The target is a UBC core domain-containing protein from Coemansia.

Target sequence: MAAALRTKRLLRELRQLKKTPSAHIALDATDSIDRWTVRLRGVKGTLYADEEFTLAFDFPATYPHEAPTVVFVGAVPVHPHIYSNGHICLSILYKYWCPVLTVDAICQSVLSMLSSCEKKSEPHH

Starting nanobody, numbered sequentially rather than by an antibody scheme: QVQLQESGGGLVQAGGSLRLSCAVSGIKGGQPPMYWYRQAPGKQRELVAIITPDGHKLYADSAKGRFTISRDNTKNTVYLQMDNLKPEDTAVYYCNADVDDEDYWGQGTQVTVSS

A model of the two together, with the target as the first chain:
Amino acid sequence: MAAALRTKRLLRELRQLKKTPSAHIALDATDSIDRWTVRLRGVKGTLYADEEFTLAFDFPATYPHEAPTVVFVGAVPVHPHIYSNGHICLSILYKYWCPVLTVDAICQSVLSMLSSCEKKSEPHH
Amino acid sequence: QVQLQESGGGLVQAGGSLRLSCAVSGIKGGQPPMYWYRQAPGKQRELVAIITPDGHKLYADSAKGRFTISRDNTKNTVYLQMDNLKPEDTAVYYCNADVDDEDYWGQGTQVTVSS
């Protein structure tokens, strides 16, 4: 029952991401329902223009009631809210997670966080 | 009336292989997504594999690299090829279809993997 609901939700999200391609958000080809990678492309006119990054999503058994684990893999952006190990300081991934939020919504929020950056720096202690 | 009938289960030694079949009837229109689930004693039913209408195959972590889902549209049959079986794969395996937001389930077929 709960496994079928998680599966239907993820399959719906997969279909929507494939159906509505974006210049800035692209789901990698996958044969896994449990782990996805998404490529992000920096928006023109921002500090990350022409840069490409990869997010790794890991969906818990209780998804969407609990947030996915989301980290940058490979090249990690230098940003005040992104640690060098790829972990992301973004409240919707933790305290403010809501089951209506999707992979696409997370990607848009990460892209917005990158686009609003005025100076590349490491997270402050 | 949508009907799903699993077959091909049985007893097999660890490291062995089985091929499960799901005969499908009563589906009108195009091909729905088809699923394999399994349920071990005392555990919740869990997803194993998906095949989408356009033939995209997706796997749960437990199945990836060992199991292969496939479809033969001329026979209206969905398969699960299971290789390198482990005792942890012991379960009743169910075929499932989502047709017009209704779930249809087969009766299940028992797979038992001995150590």

All structures and rankings here are computed predictions, untested by experiment.

The mutant K57->W, in CDR2, ranks worse than the starting design. The lysine only grazes target T30 and D31, and the tryptophan only D31. Binder D61 gains a hydrogen bond to target S32, but binder H56 and L58 lose their contacts with target T30, so the cost may lie in disturbed neighbours.

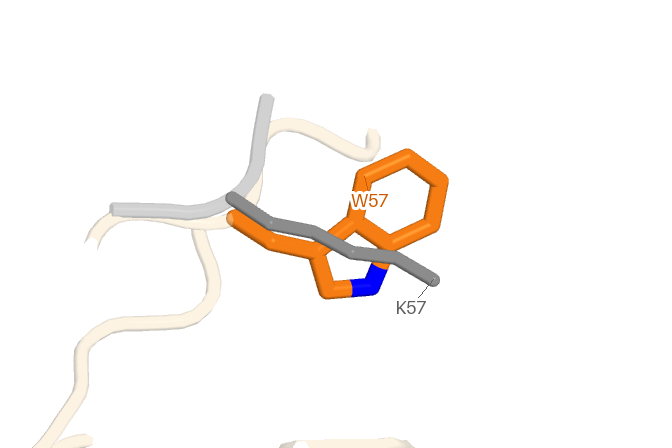
K57->W, with no target residue near enough to draw; close-ups show old side chains in gray, new ones in orange and target residues in blue. Dashes in these pictures mark polar contacts in a single prediction; the discussion ignores those that don't recur across predictions.

I50->W, also in CDR2, ranks far worse. The isoleucine rests against T7 and L11 on a target helix and I33 on a target loop. With tryptophan, the nanobody cannot be placed reliably, which suggests that the ring is too large for this space.

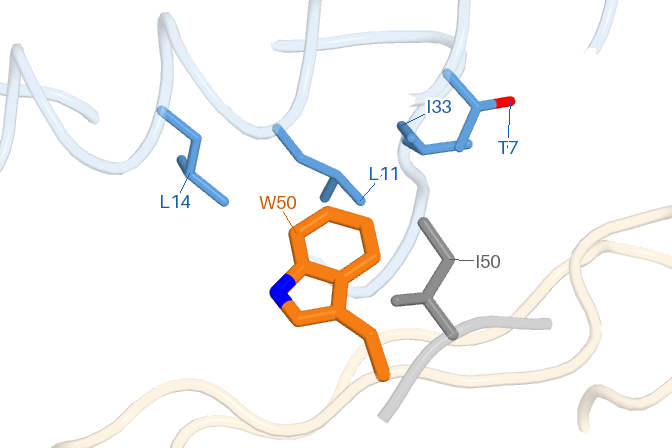
I50->W with target T7, L11, L14 and I33.

In CDR1, Y35->W also ranks far worse. The tyrosine lies against target T7 and L11, whereas the tryptophan meets K8 and L11, and binder K64 ends up near the like charge of target R35. The larger ring may fit the helix less well.

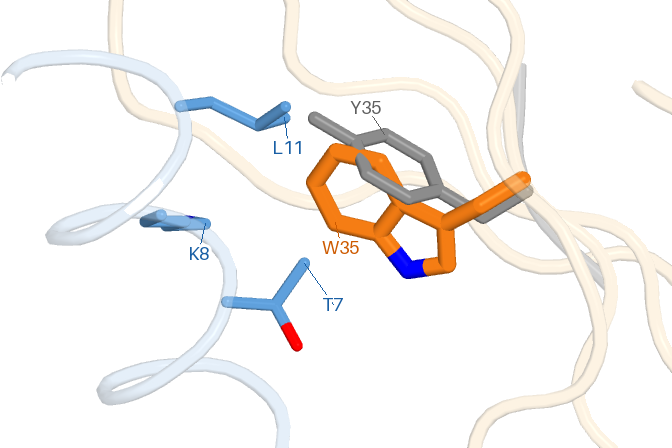
Y35->W with target T7, K8 and L11.

The CDR3 replacement D103->L ranks about the same and is not kept. A salt bridge to target K8 gives way to a faint contact with target A4. Binder D101 now pairs with K8, so a nearby acid probably covers the loss.

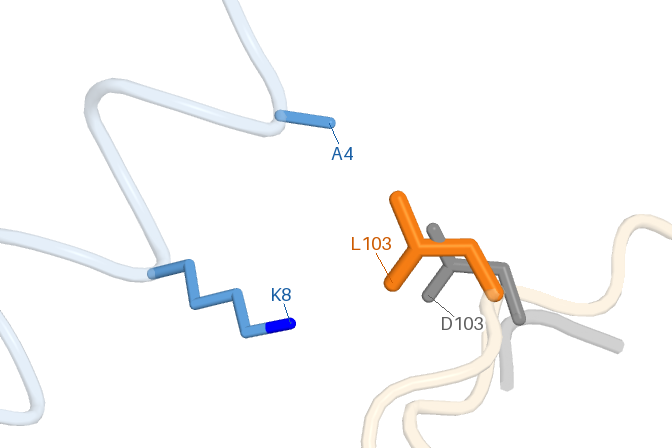
D103->L with target A4 and K8.

With T52->F in CDR2, the design ranks worse. The threonine hardly reaches target L11, while the phenylalanine leans on target K18. Meanwhile binder Y35 loses target T7, and binder D98 switches its salt bridge from target K8 to R15. The new contact seems to come at the price of a shifted interface.

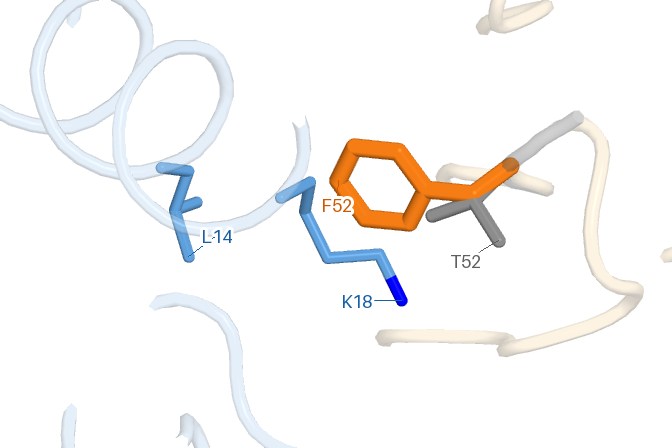
T52->F with target L14 and K18, the old binder laid onto the new pose.

The double mutant Y35->D/Y59->S ranks far worse. Aspartate gives up the ring's packing against target T7 and L11. In CDR2, serine keeps the backbone hydrogen bonds to target D31 and I33, but neither it nor binder K64 packs against D31 any longer. Either missing ring could be responsible.

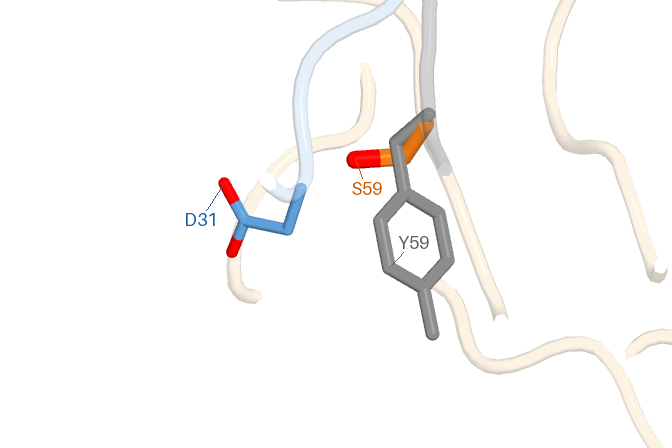
Y59->S, from the double mutant, with target D31.

I50->S ranks about level with the running best, which is still the starting design. Serine makes no lasting target contact, but hydrogen bonds appear from binder Y37 to target T7 and from binder D61 to target S32, perhaps offsetting the lost packing. This position seems to tolerate shrinking better than growing.

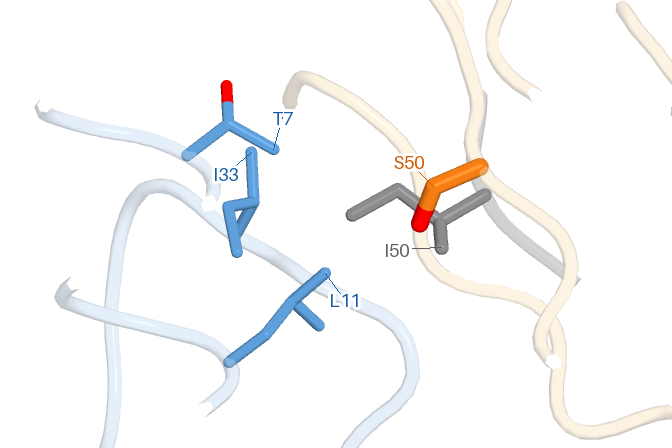
I50->S with target T7, L11 and I33.

On its own, Y59->S ranks far worse. The backbone pairing with target D31 and I33 survives, and serine even adds a hydrogen bond to the D31 backbone. Yet binder residues 59 and 64 again stop packing against D31, and extra polar contacts apparently cannot stand in for the ring. This replacement could account for the double mutant's result, leaving the effect of Y35->D unknown.

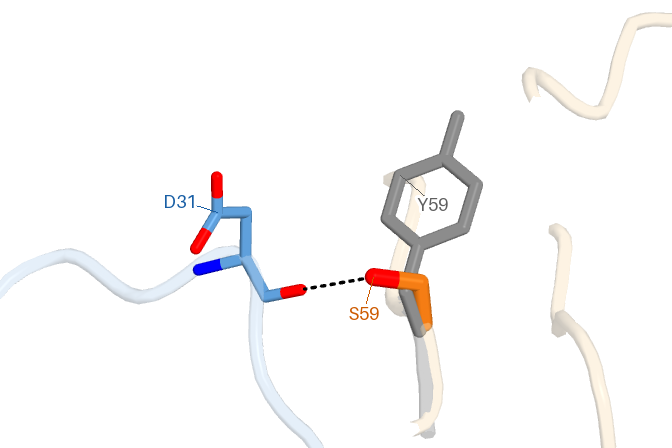
Y59->S with target D31.

I50->F ranks far worse. In place of isoleucine's fit against target T7, L11 and I33, there is no dependable model of the complex. Even a ring smaller than tryptophan's appears too bulky.

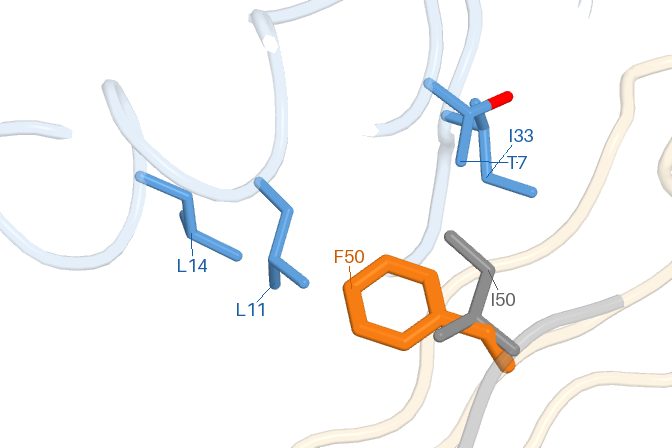
I50->F with target T7, L11, L14 and I33.

The mutant I50->Y likewise ranks far worse, and its placement is again uncertain. Since serine is tolerated and every aromatic tried is not, crowding between the target's helix and loop is the likeliest explanation.

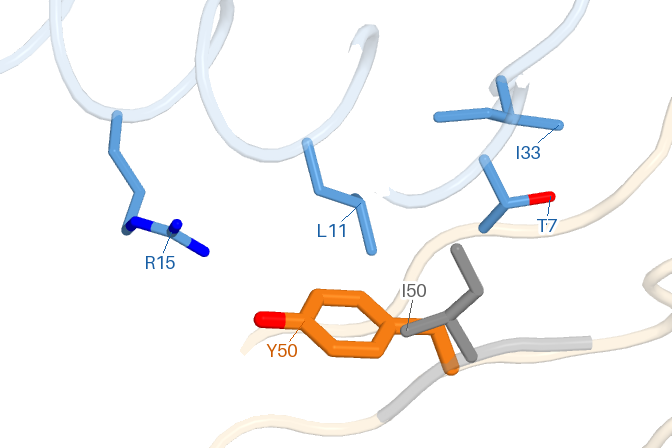
I50->Y with target T7, L11, R15 and I33.

H56->I, in CDR2, ranks better and becomes the running best. The histidine hydrogen-bonds to target K18 and the backbone of target T30, whereas the isoleucine has no consistent partner in this model. The contacts do not explain the gain.

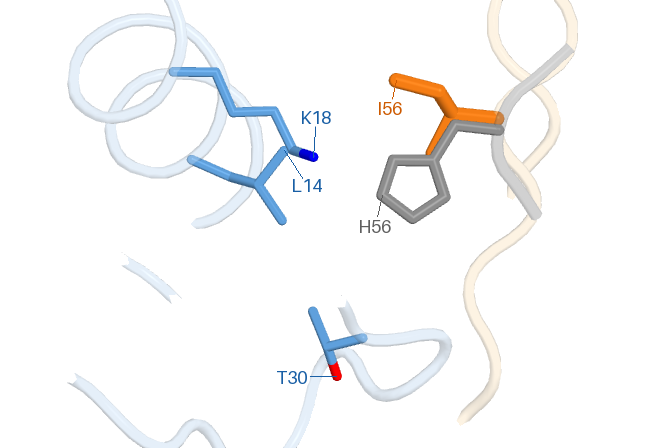
H56->I with target L14, K18 and T30.

Added to that design, D54->E/Y59->F ranks better, and both CDR2 replacements are carried forward. The aspartate has no stable target contact, but glutamate, one methylene longer, forms a salt bridge with target R15. Phenylalanine preserves the packing against target D31 and the backbone bonds to D31 and I33, so the tyrosine hydroxyl looks dispensable. Binder I56 also settles against target L14. The salt bridge is a plausible source of the gain, though neither replacement is tested alone.

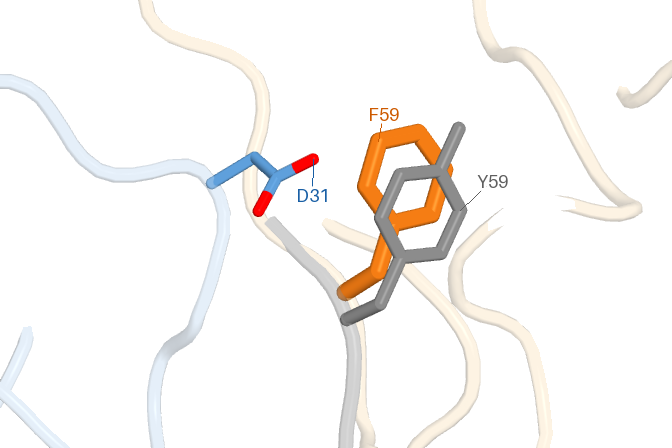
Y59->F, made together with D54->E, shown with target D31.

F59->L ranks worse than this new running best. Leucine keeps the backbone bond to target D31 but loses the packing there and the backbone bond to target I33. Binder L47 also stops packing against I33, and binder K64 against D31. Hydrophobicity alone seems insufficient, and a flat ring may help seat the target loop.

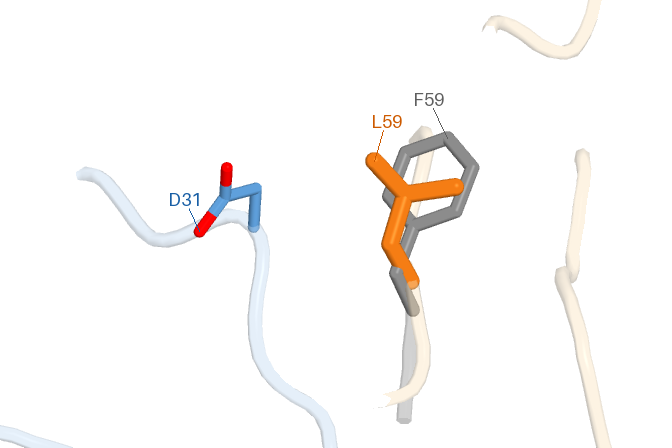
F59->L with target D31.

The CDR2 pair I56->T/L58->I ranks far worse. In the running best, binder I56 lies against target L14 and K18, but the smaller, more polar threonine only brushes K18. At position 58, isoleucine keeps target L14 and I33 while trading T30 and D31 for S32. Binder T52 also loses its packing against target L11. Reduced nonpolar surface and altered branching may both matter, but their effects cannot be separated.

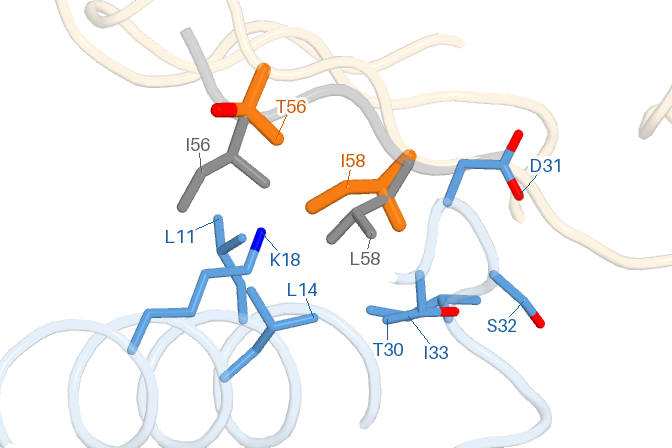
I56->T/L58->I with target L11, L14, K18 and T30 to I33.

K57->I leaves the ranking essentially unchanged and is not adopted. Both side chains merely skim target T30 and D31, so the positive charge seems to contribute little.

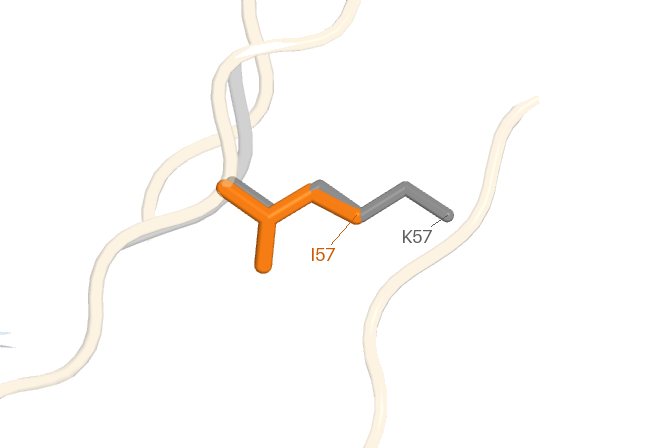
K57->I, with no target residue near enough to draw.

With P33->D in CDR1, the mutant ranks better and takes over as the running best. Aspartate keeps proline's contact with target L11 and adds a salt bridge to target R15, which also pairs with binder E54. Arginine's broad charged group can engage more than one carboxylate, which probably explains the benefit. Binder Y37 also gains packing against target M1 and A3, and binder L58 against target S32.

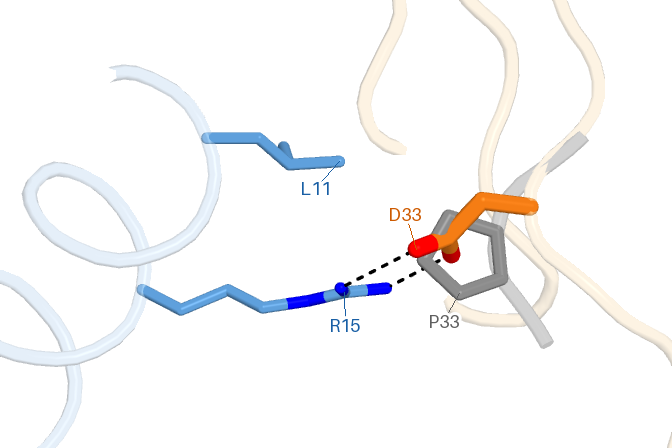
P33->D with target L11 and R15.

K57->R ranks about the same, so lysine stays. Arginine is just as peripheral to target T30 and D31, and binder L58 loses its contact with target S32 at no evident cost.

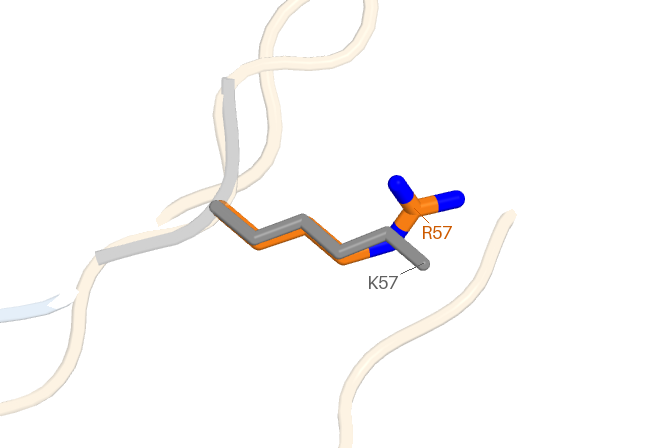
K57->R, with no target residue close enough to show.

D33->Q/F59->V ranks far worse. Glutamine reduces the salt bridge with target R15 to a hydrogen bond and no longer packs against target L11. Valine retains the backbone bonds to target D31 and I33. Binder I50 gains contact with L11, but binder Y35 comes away from target T7 and L11, and binder Y37 from target M1. Earlier mutants suggest that both the lost charge and the lost ring could contribute.

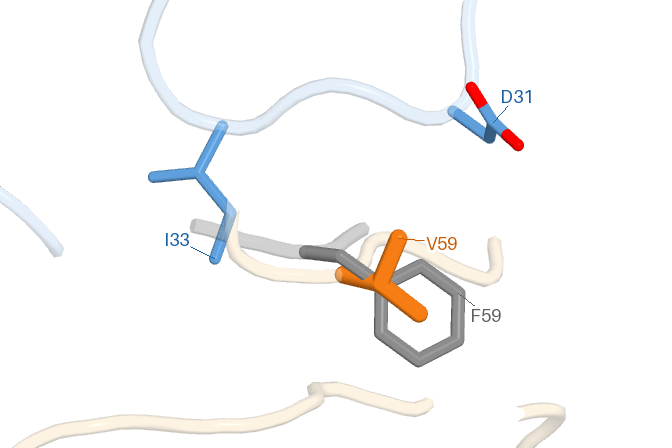
F59->V, made together with D33->Q, shown with target D31 and I33.

The best design overall carries P33->D/D54->E/H56->I/Y59->F. It ranks far better than the start, and its interface is predicted with confidence.

Final sequence: QVQLQESGGGLVQAGGSLRLSCAVSGIKGGQPDMYWYRQAPGKQRELVAIITPEGIKLFADSAKGRFTISRDNTKNTVYLQMDNLKPEDTAVYYCNADVDDEDYWGQGTQVTVSS

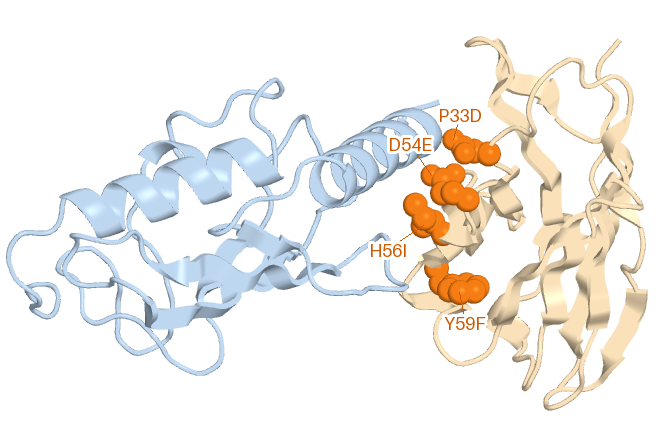
The final complex, with the target in pale blue, the binder in pale orange and the side chains that differ from the start as orange spheres.

Along the target's helix, the predictions favor a nonpolar centre bordered by acids. Binder D33 and E54 pair with target R15, and binder D98 and D103 with target K8, although D103 can be spared, apparently because D101 steps in. Binder Y35, L47, I50 and T52 cover the patch formed by target T7, L11 and I33. Aliphatic side chains at binder 56 and 58 meet target L14, while framework Y37, R45 and W105 cover the target's N-terminus.

At the target's loop, the predictions favor tyrosine or phenylalanine at binder 59, whose backbone pairs with target D31 and I33. Salt bridges from binder D61 to target R35 and from binder K64 to target D31 flank this pairing.

The models disfavor aromatic rings at binder 50, phenylalanine at 52, tryptophan at 35 or 57, serine or leucine at 59, and the combination I56->T/L58->I. Against this target, they reward well-placed negative charge and retained ring shapes, and they generally penalize added bulk.